The target is a DUF4325 domain-containing protein: MDIQLNKLIGDRCITAEQGQKLLAEIEPRLLAGENVTIDLTGIKTLLSLFLNNAIGPLFKHFDREQLDRLLSYANPSDSQRLTLDLILKNAEAYHRNPATKKAVDDTLARILEEMNI

Starting antibody Fv, with each chain numbered sequentially: VH: EVQLQESGPSLVKPSQTLSLTCSVTGDSITSRGWSWIRKFPGNKLEYMGYISSDGSTVYHPSLKSRISITRDTSKNQYYLQLNSVTTEDTATYYCASGSGDVWGAGTTVTVSS VL: DIVLTQSPATLSVTPGDSVSLSCRASQSFESVIHWYQQKSHESPRLLIKYDDLRESGIPSRFSGSGSGTDFTLSINSVETEDFGMYFCQQNVNARLTFGGGTKLEIK

Predicted structure:
């Protein structure tokens, strides 16, 4: 399945709510074993807050190897690729250390949303 | 209309603690986050730290050992404490909303013997 | 580690000139830039947020452009009230970073 991110979200992927919209679109398909491609053509802004909310929760159900097989990204810029790689690495590491997971999630998410008004 | 006003001493001696107050009117201090920012001689701005709507703080790494940002929700104020100041801490200090759309007028603090 | 580099440091112009101010981010991952103006004896004023979105009440002669790591503030037909300092600013993982500023001054 191919998702054109700019048509689903718009050219600026910034907010947690936008991330949750992408997650709602891809998570059921990934859980059913379907391959999903997110096409980044036309995306001007791809922020970590959006990605943490779109991709991060998938680590509840998948390890990194499973996600790399099922979920792919088309046409990222160099900076978007680096951002994706950082988010995937951080989300994977975060899921391995559950003792600090909840407090870090709440604090970081609140700070990022307050700063993006 | 949200307004912010800094208050505190204009002169602090080296090794002392700089303490500033930001008074907020027109909004509850718990409705959003708030920042402290300073401008050095030479027109360089430095973000010092942030207190979120829930009271959590984030500090600039270079200041982390010396800085404290706190608040008093009953007074609708938040505070800056900067320990062990040197002449390099001489600056104009601003409080601002976290989004940067509202700033106080600034207060100039000189660190001198 | 995260640095915003603004150029030029000083820009001398005559009112009516059009100018471009540059801001470059040192990191290679995605960010957005906000632009501030600070006139003498005033607090900073937010002009542009999220690269190109003008704040309410900001004249249309101010515009932002760029993406990724290279950003520009443009001022079409500079007016006398526009002279002062201009700063870019980014927020990456709750770390706010300001550029070194560009001074816009009368020639």
């Amino acid at each position: 399945m191919d998702i054109q991110l700019n048509k689903l979200i718009g050219d600026r992927c910034i907010t947690a709510e936008q991330g949750q919209k992408l997650l709602a679109e891809i998570e059921p398909r990934l859980l059913a074993g379907e391959n999903v491609t997110i096409d980044l053509t036309g995306i001007k802004t791809l922020l970590s807050l959006f990605l943490n909310n779109a991709i991060g929760p998938l680590f509840k159900h998948f390890d990194r190897e499973q996600l790399d097989r099922l979920l792919s990204y088309a046409n990222p810029s160099d900076s978007q690729r680096l951002t994706l790689d950082l988010i995937l690495k951080n989300a994977e590491a975060y899921h391995r250390n559950p003792a600090t997971k909840k407090a870090v999630d709440d604090t970081l998410a609140r700070i990022l949303e307050e700063m993006n008004i | 209309e949200v307004q912010l006003q800094e208050s505190g001493p204009s002169l602090v001696k080296p090794s002392q603690t700089l303490s500033l107050t930001c008074s907020v009117t027109g909004d509850s201090i718990t409705s959003r986050g708030w920042s402290w920012i300073r401008k050095f001689p030479g027109n360089k701005l430095e973000y010092m730290g942030y207190i979120s709507s829930d009271g959590s703080t984030v500090y600039h790494p270079s200041l982390k050992s010396r800085i404290s940002i706190t608040r008093d929700t009953s007074k609708n104020q938040y505070y800056l404490q900067l320990n062990s100041v040197t002449t390099e801490d001489t600056a104009t200090y601003y409080c601002a909303s976290g989004s940067g759309d509202v700033w106080g007028a600034g207060t100039t603090v000189t660190v001198s013997s | 580690d995260i640095v915003l580099t603004q150029s030029p440091a000083t820009l001398s112009v005559t009112p009516g000139d059009s100018v471009s101010l540059s801001c470059r981010a040192s990191q290679s991952f995605e960010s957005v830039i906000h632009w501030y103006q600070q006139k003498s004896h005033e607090s900073p004023r937010l002009l542009i947020k999220y690269d190109d979105l003008r704040e309410s009440g900001i004249p249309s002669r101010f515009s932002g452009s760029g993406s990724g790591t290279d950003f520009t503030l443009s001022i079409n037909s500079v007016e006398t009230e526009d002279f002062g300092m201009y700063f870019c600013q980014q927020n990456v993982n709750a770390r706010l970073t300001f550029g070194g500023g560009t001074k816009l001054e009368i020639k």

All structures and binding outcomes described here are computed predictions, not laboratory measurements.

What happens with S to R at VH position 53, in CDR-H2, and E to D at VL position 30, in CDR-L1?

Result: The pair is expected to enhance affinity, and this variant becomes the reference, the design on which further edits are made. Arginine keeps the serine's backbone hydrogen bond to target E114 and adds packing and a salt bridge to that acidic residue. The shorter aspartate gives up contacts with target L46, S79, Q80 and T83 to hydrogen-bond with the side chain and backbone of target S48. Either edit could supply the gain.

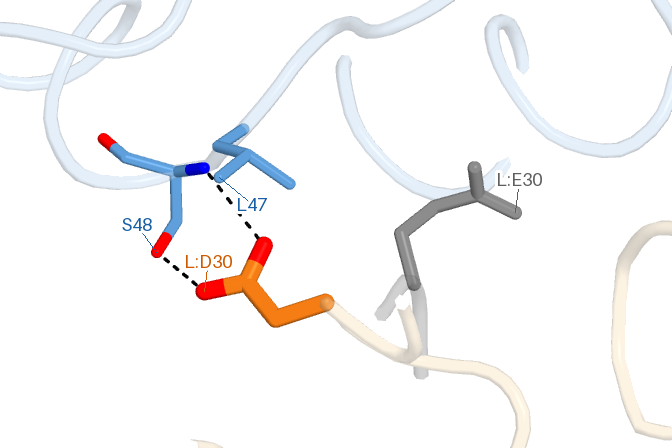
VL E to D at position 30 is shown with the old binder laid onto the new pose, the old side chain gray, the new one orange, and target L47 and S48 blue. Each close-up shows one of several predicted models, with close polar atoms joined by dashes; a bond that most other predictions lack is treated as absent in the text.

How does L to R at VL position 53, in CDR-L2, fare?

Result: This edit is expected to reduce affinity sharply, so the reference stays. The leucine lies against target R12, while the variant cannot be placed reliably on the target. Repulsion between neighboring arginines is a plausible cause.

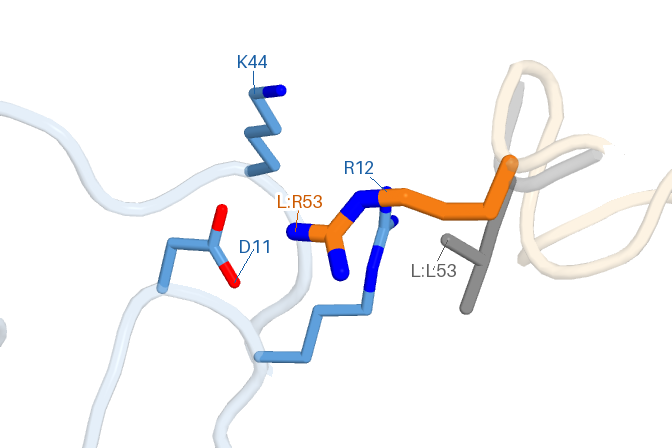
VL L to R at position 53 is overlaid on the earlier pose, near target D11, R12 and K44.

What about S to N at VH position 99 (CDR-H3), S to I at VL position 31 (CDR-L1) and A to L at VL position 94 (CDR-L3)?

Result: Together they are expected to enhance affinity, and all three enter the reference. Where alanine only grazes the target, VL L94 packs against target L108, I111 and L112, a hydrophobic helical surface suited to a larger nonpolar side chain. VL I31 brushes target L47, which the serine does not steadily reach, and VH N99 trades packing on target M115 for light contact with M115 and I117. Elsewhere, VH S52 gains a hydrogen bond to target E114. The leucine is an appealing explanation, but its effect is not isolated.

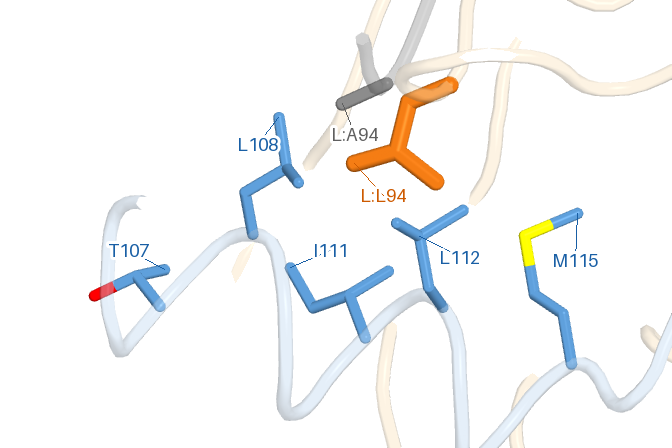
VL A to L at position 94 appears with target L108, I111 and L112.

What follows from R to K at VH position 53 and S to G at VH position 56, both in CDR-H2, plus L to V at VL position 96, in CDR-L3?

Result: Reduced affinity is expected, and the edits are dropped. Lysine still lies against target E114 but forms no salt bridge, so keeping the charge does not preserve the interaction. Glycine loses faint contact with target R110 and I111, and valine no longer reaches target I117. The hydrogen bonds from VH S52 to target E114 and from VL K49 to target N116 also disappear.

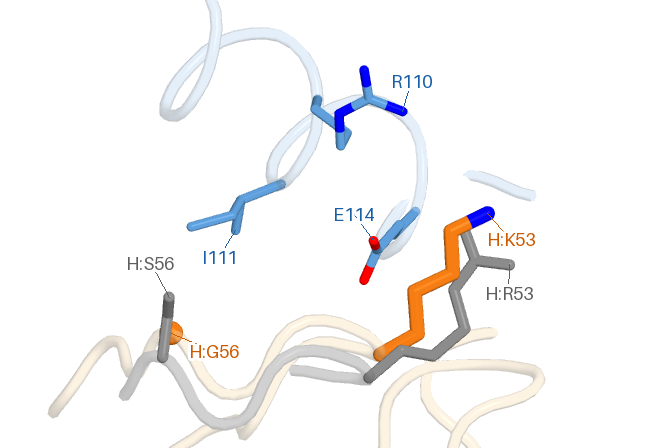
VH R to K at position 53 and S to G at position 56 are drawn with target R110, I111 and E114.

How does the design respond to Y to I at VH position 50 (CDR-H2), with N to V at VL position 91 and L to M at VL position 94 (both CDR-L3)?

Result: The combination is expected to reduce affinity greatly and is set aside. VH Y50 covers target I111 and M115 and hydrogen-bonds to E114, whereas isoleucine has no hydroxyl and only skims that surface. Valine cannot reproduce the hydrogen bond from VL N91 to the backbone of target I117. Methionine retains only target L108 among the leucine's partners. Lost polar contacts and looser packing probably both contribute.

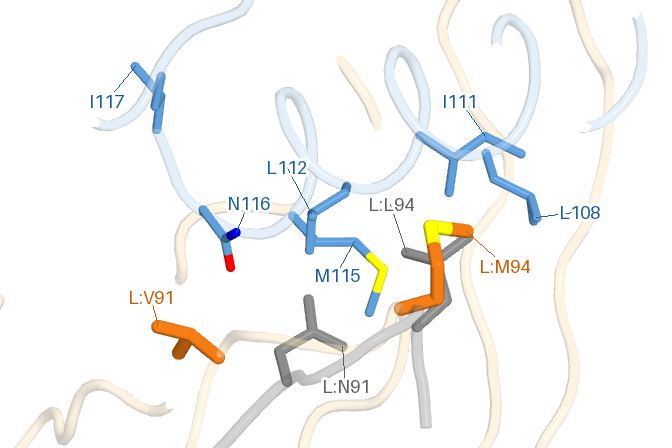
VL L to M at position 94 and N to V at position 91 appear with target L108, I111, L112 and I117.

What do Y to F at VL position 50, in CDR-L2, and L to I at VL position 96 do?

Result: They are expected to reduce affinity, leaving the reference unchanged. Phenylalanine keeps the backbone hydrogen bond to target R12 and the packing on I14, and shifts other packing from R12 to I117. It loses the tyrosine's hydrogen bonds to target N116, suggesting that the hydroxyl matters. However, VL I96 also gives up a faint contact with target I117.

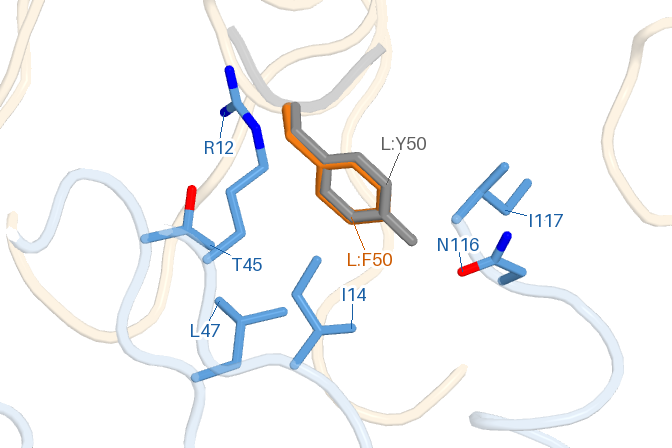
VL Y to F at position 50 is shown among target R12, I14, N116 and I117.

What if the edits are Y to D at VH position 50, S to M at VL position 28 (CDR-L1) and Y to R at VL position 50?

Result: A large reduction in affinity is expected, and none is kept. No dependable bound structure emerges, so only the old contacts offer clues. VL S28 lightly touches target S79 and L82, while both tyrosines pack and form hydrogen bonds. Putting charges in their place, beside hydrophobic target I111, M115 and I14, is probably costly.

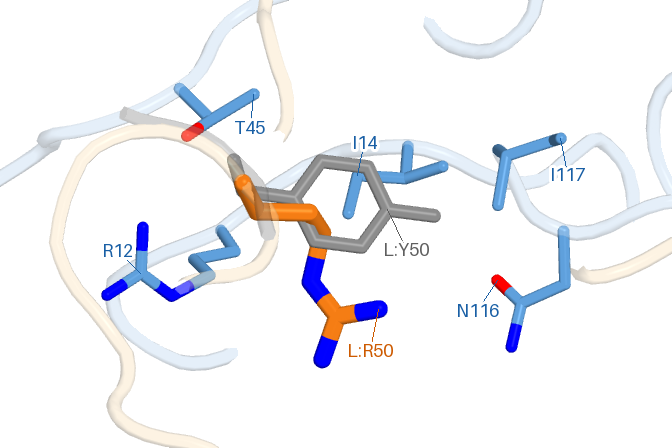
VL Y to R at position 50 is overlaid on the earlier pose, with target R12, I14 and N116.

Where do D to E at VL position 30 and E to M at VL position 55, in CDR-L2, lead?

Result: These edits are expected to reduce affinity substantially, so the reference stands. Glutamate contacts target S79 but loses the aspartate's hydrogen bonds to target S48 and T83. Neither residue at VL position 55 touches the target steadily. That points to side-chain length at VL position 30, although an indirect effect of methionine remains possible.

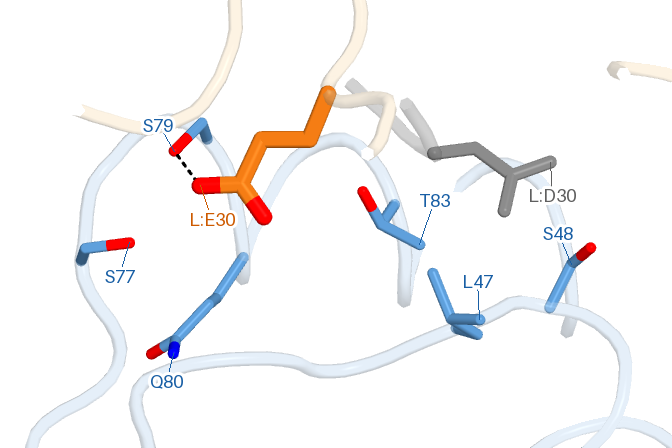
VL D to E at position 30 appears with target S48, S79 and T83.

And if D to E at VL position 30 is paired with N to A at VL position 91?

Result: This pair is also expected to reduce affinity steeply and is discarded. It replaces residues that hydrogen-bond to separate sites, target S48 and I117. The variant's binding position is too uncertain to read new contacts, but weakening both sites could explain the outcome.

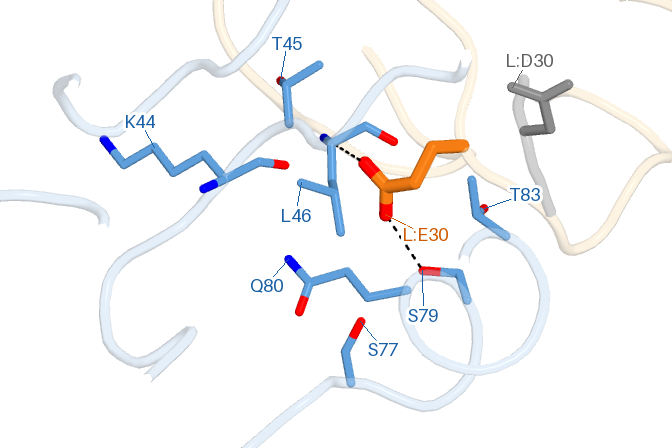
VL D to E at position 30 is drawn with target K44, T45, L46, S79 and T83.

What comes of F to L at VL position 29, in CDR-L1, with D to S at VL position 52, in CDR-L2?

Result: Affinity is expected to fall greatly, and the reference holds. In the reference, VL F29 rests on target L82 and L86, and VL D52 forms salt bridges with target R12 and K44. The variant yields no trustworthy complex. Leucine offers less surface than the ring and serine has no charge, so either edit may be responsible.

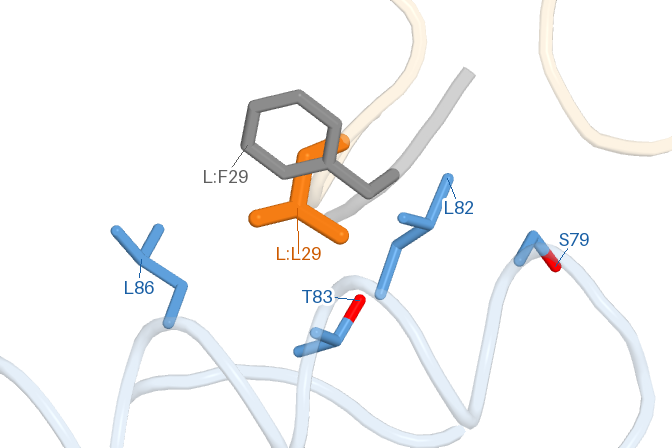
VL F to L at position 29 is overlaid on the earlier pose, beside target L82, T83 and L86.

How about G to D at VH position 98 (CDR-H3), L to G at VL position 53 and N to D at VL position 91?

Result: The set is expected to reduce affinity severely and is not carried forward. Its new contacts cannot be assigned with confidence. In the reference, VH G98 grazes target M115 and I117, VL L53 grazes target R12, and VL N91 hydrogen-bonds to target I117. Crowding acidic groups beside nonpolar M115 and I117 may be unfavorable, since charges are costly to remove from water.

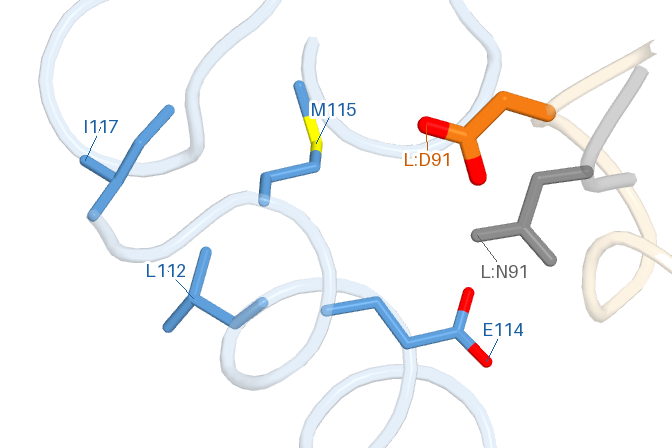
VL N to D at position 91 is shown with target L112, E114, M115 and I117.

What is the effect of Y to E at VH position 50, N to Y at VL position 91 and L to F at VL position 96?

Result: Greatly reduced affinity is expected, so the reference is retained. All three original residues lie along the target stretch from I111 to I117, and the variant finds no convincing placement. Glutamate would replace an aromatic ring with a like charge near target E114, while the new rings might crowd target M115 and I117.

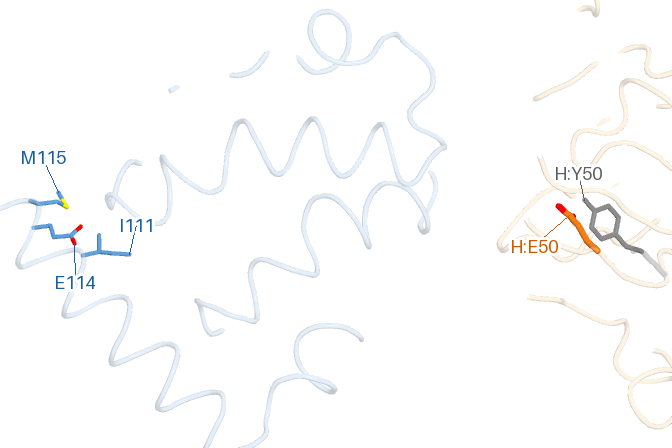
VH Y to E at position 50 appears with target I111, E114 and M115.

What does N to A at VL position 91 do alone?

Result: By itself it is expected to reduce affinity, and asparagine stays. Alanine loses the hydrogen bond and packing with target I117, merely brushing L112 and M115. VL H34 also loses packing on target I117, and VL K49 and VH S52 lose hydrogen bonds to target N116 and E114, respectively. The asparagine thus seems to hold the end of the target chain where other binder residues can reach it. The larger predicted loss when glutamate at VL position 30 accompanies this edit suggests that the glutamate carries its own cost.

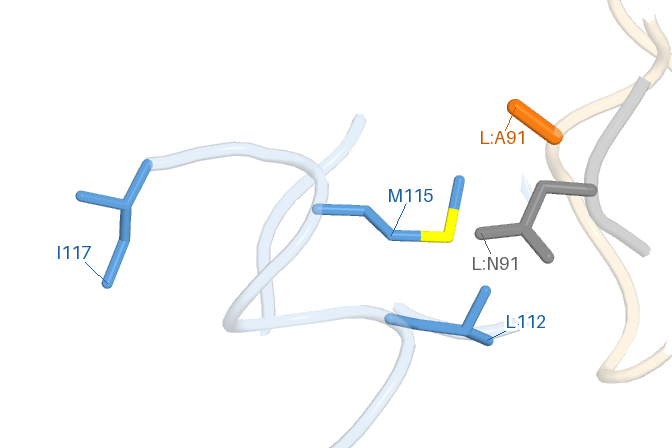
VL N to A at position 91 is drawn beside target L112, M115 and I117.

What happens with S to N at VH position 52 (CDR-H2), I to M at VL position 31 and Y to Q at VL position 50?

Result: They are expected to reduce affinity by a wide margin and are left out. In the reference, VH S52 hydrogen-bonds to target R110 and E114, VL I31 skims target L47, and VL Y50 engages target R12, I14 and N116. Glutamine can form hydrogen bonds but lacks a ring's broad packing face. Without a reliable model of the complex, that explanation is tentative.

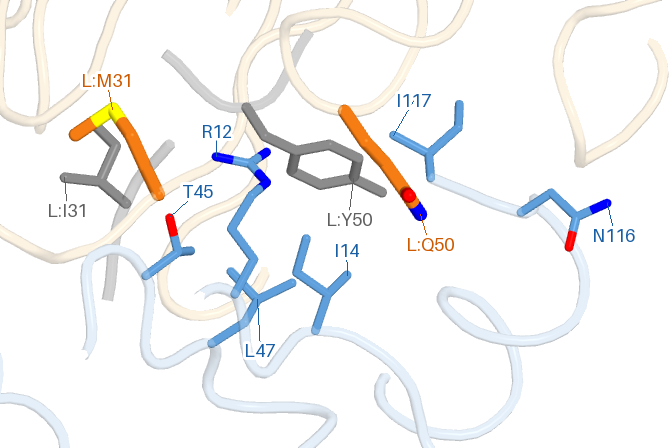
VL Y to Q at position 50 and I to M at position 31 appear with target R12, I14, L47 and N116.

How do S to Y at VH position 56, N to A at VL position 91 and L to P at VL position 94 compare with the reference?

Result: The trio is expected to reduce affinity and is not adopted. Tyrosine packs on target T107 in place of the serine's light contacts with R110 and I111. Alanine, however, loses target I117, and proline keeps target L108 while losing I111 and L112. VH D54 also comes near the like charge of target E114. The added packing apparently cannot offset these changes.

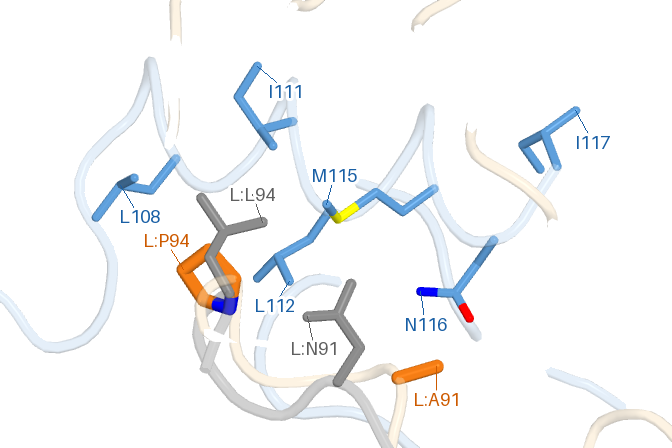
VL L to P at position 94 and N to A at position 91 are shown with target L108, I111, L112 and I117.

What about I to T at VL position 31?

Result: This edit is expected to enhance affinity and joins the reference. Isoleucine only grazes target L47, and threonine makes no lasting target contact. Nearby, VL F29 shifts from target L82 to I87, and VL D30 loses its backbone hydrogen bond to target T83. These contacts do not clearly explain the gain, though a smaller, polar residue may suit a position with little to pack against.

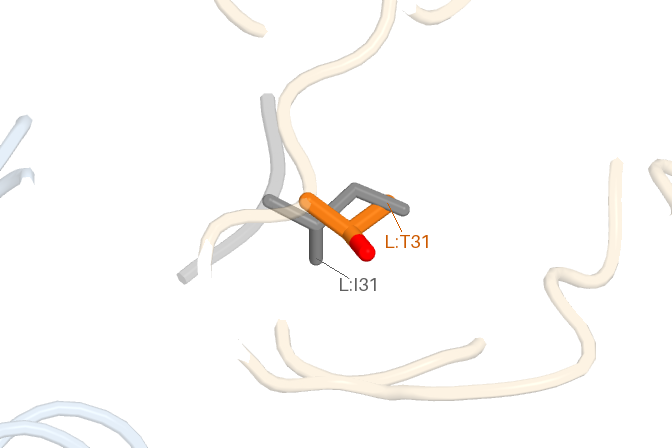
VL I to T at position 31 is shown, with no target residue close enough to draw.

That variant is the best design overall: VH: EVQLQESGPSLVKPSQTLSLTCSVTGDSITSRGWSWIRKFPGNKLEYMGYISRDGSTVYHPSLKSRISITRDTSKNQYYLQLNSVTTEDTATYYCASGNGDVWGAGTTVTVSS VL: DIVLTQSPATLSVTPGDSVSLSCRASQSFDTVIHWYQQKSHESPRLLIKYDDLRESGIPSRFSGSGSGTDFTLSINSVETEDFGMYFCQQNVNLRLTFGGGTKLEIK

It carries VH R53 and N99 together with VL D30, T31 and L94. These edits are expected to enhance affinity greatly over the start, and the modelled interface is moderately confident.

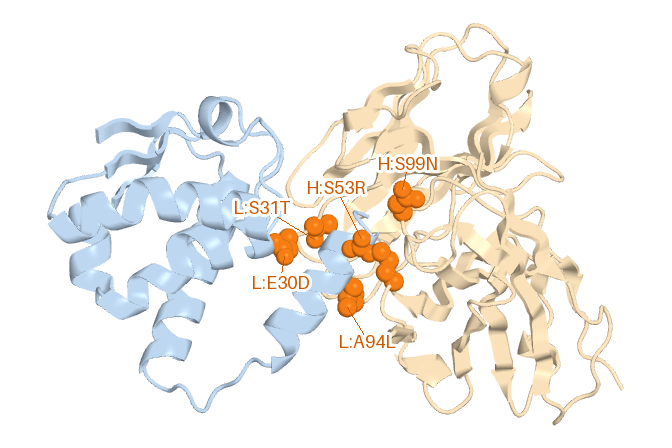
The whole final complex has the target in pale blue and the binder in pale orange, with side chains that differ from the start as orange spheres.

The predictions favor a binder that grips the target from L108 to I117 with both nonpolar and polar contacts. Leucine at VL position 94 and tyrosine at VH position 50 cover the hydrophobic helix face, helped by VH Y47 and V58. Arginine at VH position 53 pairs with target E114, supported by hydrogen bonds from VH Y50 and S52. Asparagine at VL position 91, with VL H34 and K49, holds the end of the chain.

Elsewhere, the predictions favor tyrosine at VL position 50 between target R12, I14 and N116, and an acid at VL position 52 facing target R12. In CDR-L1 they favor an aromatic ring at VL position 29 against target L86 and I87, the short aspartate at VL position 30 for target S48, and threonine over isoleucine at VL position 31.

They disfavor arginine at VL position 53 and alanine at VL position 91, each tested alone. Combined edits also argue, with less certainty about individual causes, against replacing the tyrosine at position 50 of either chain, lengthening VL D30, or adding acidic groups near target E114 and M115.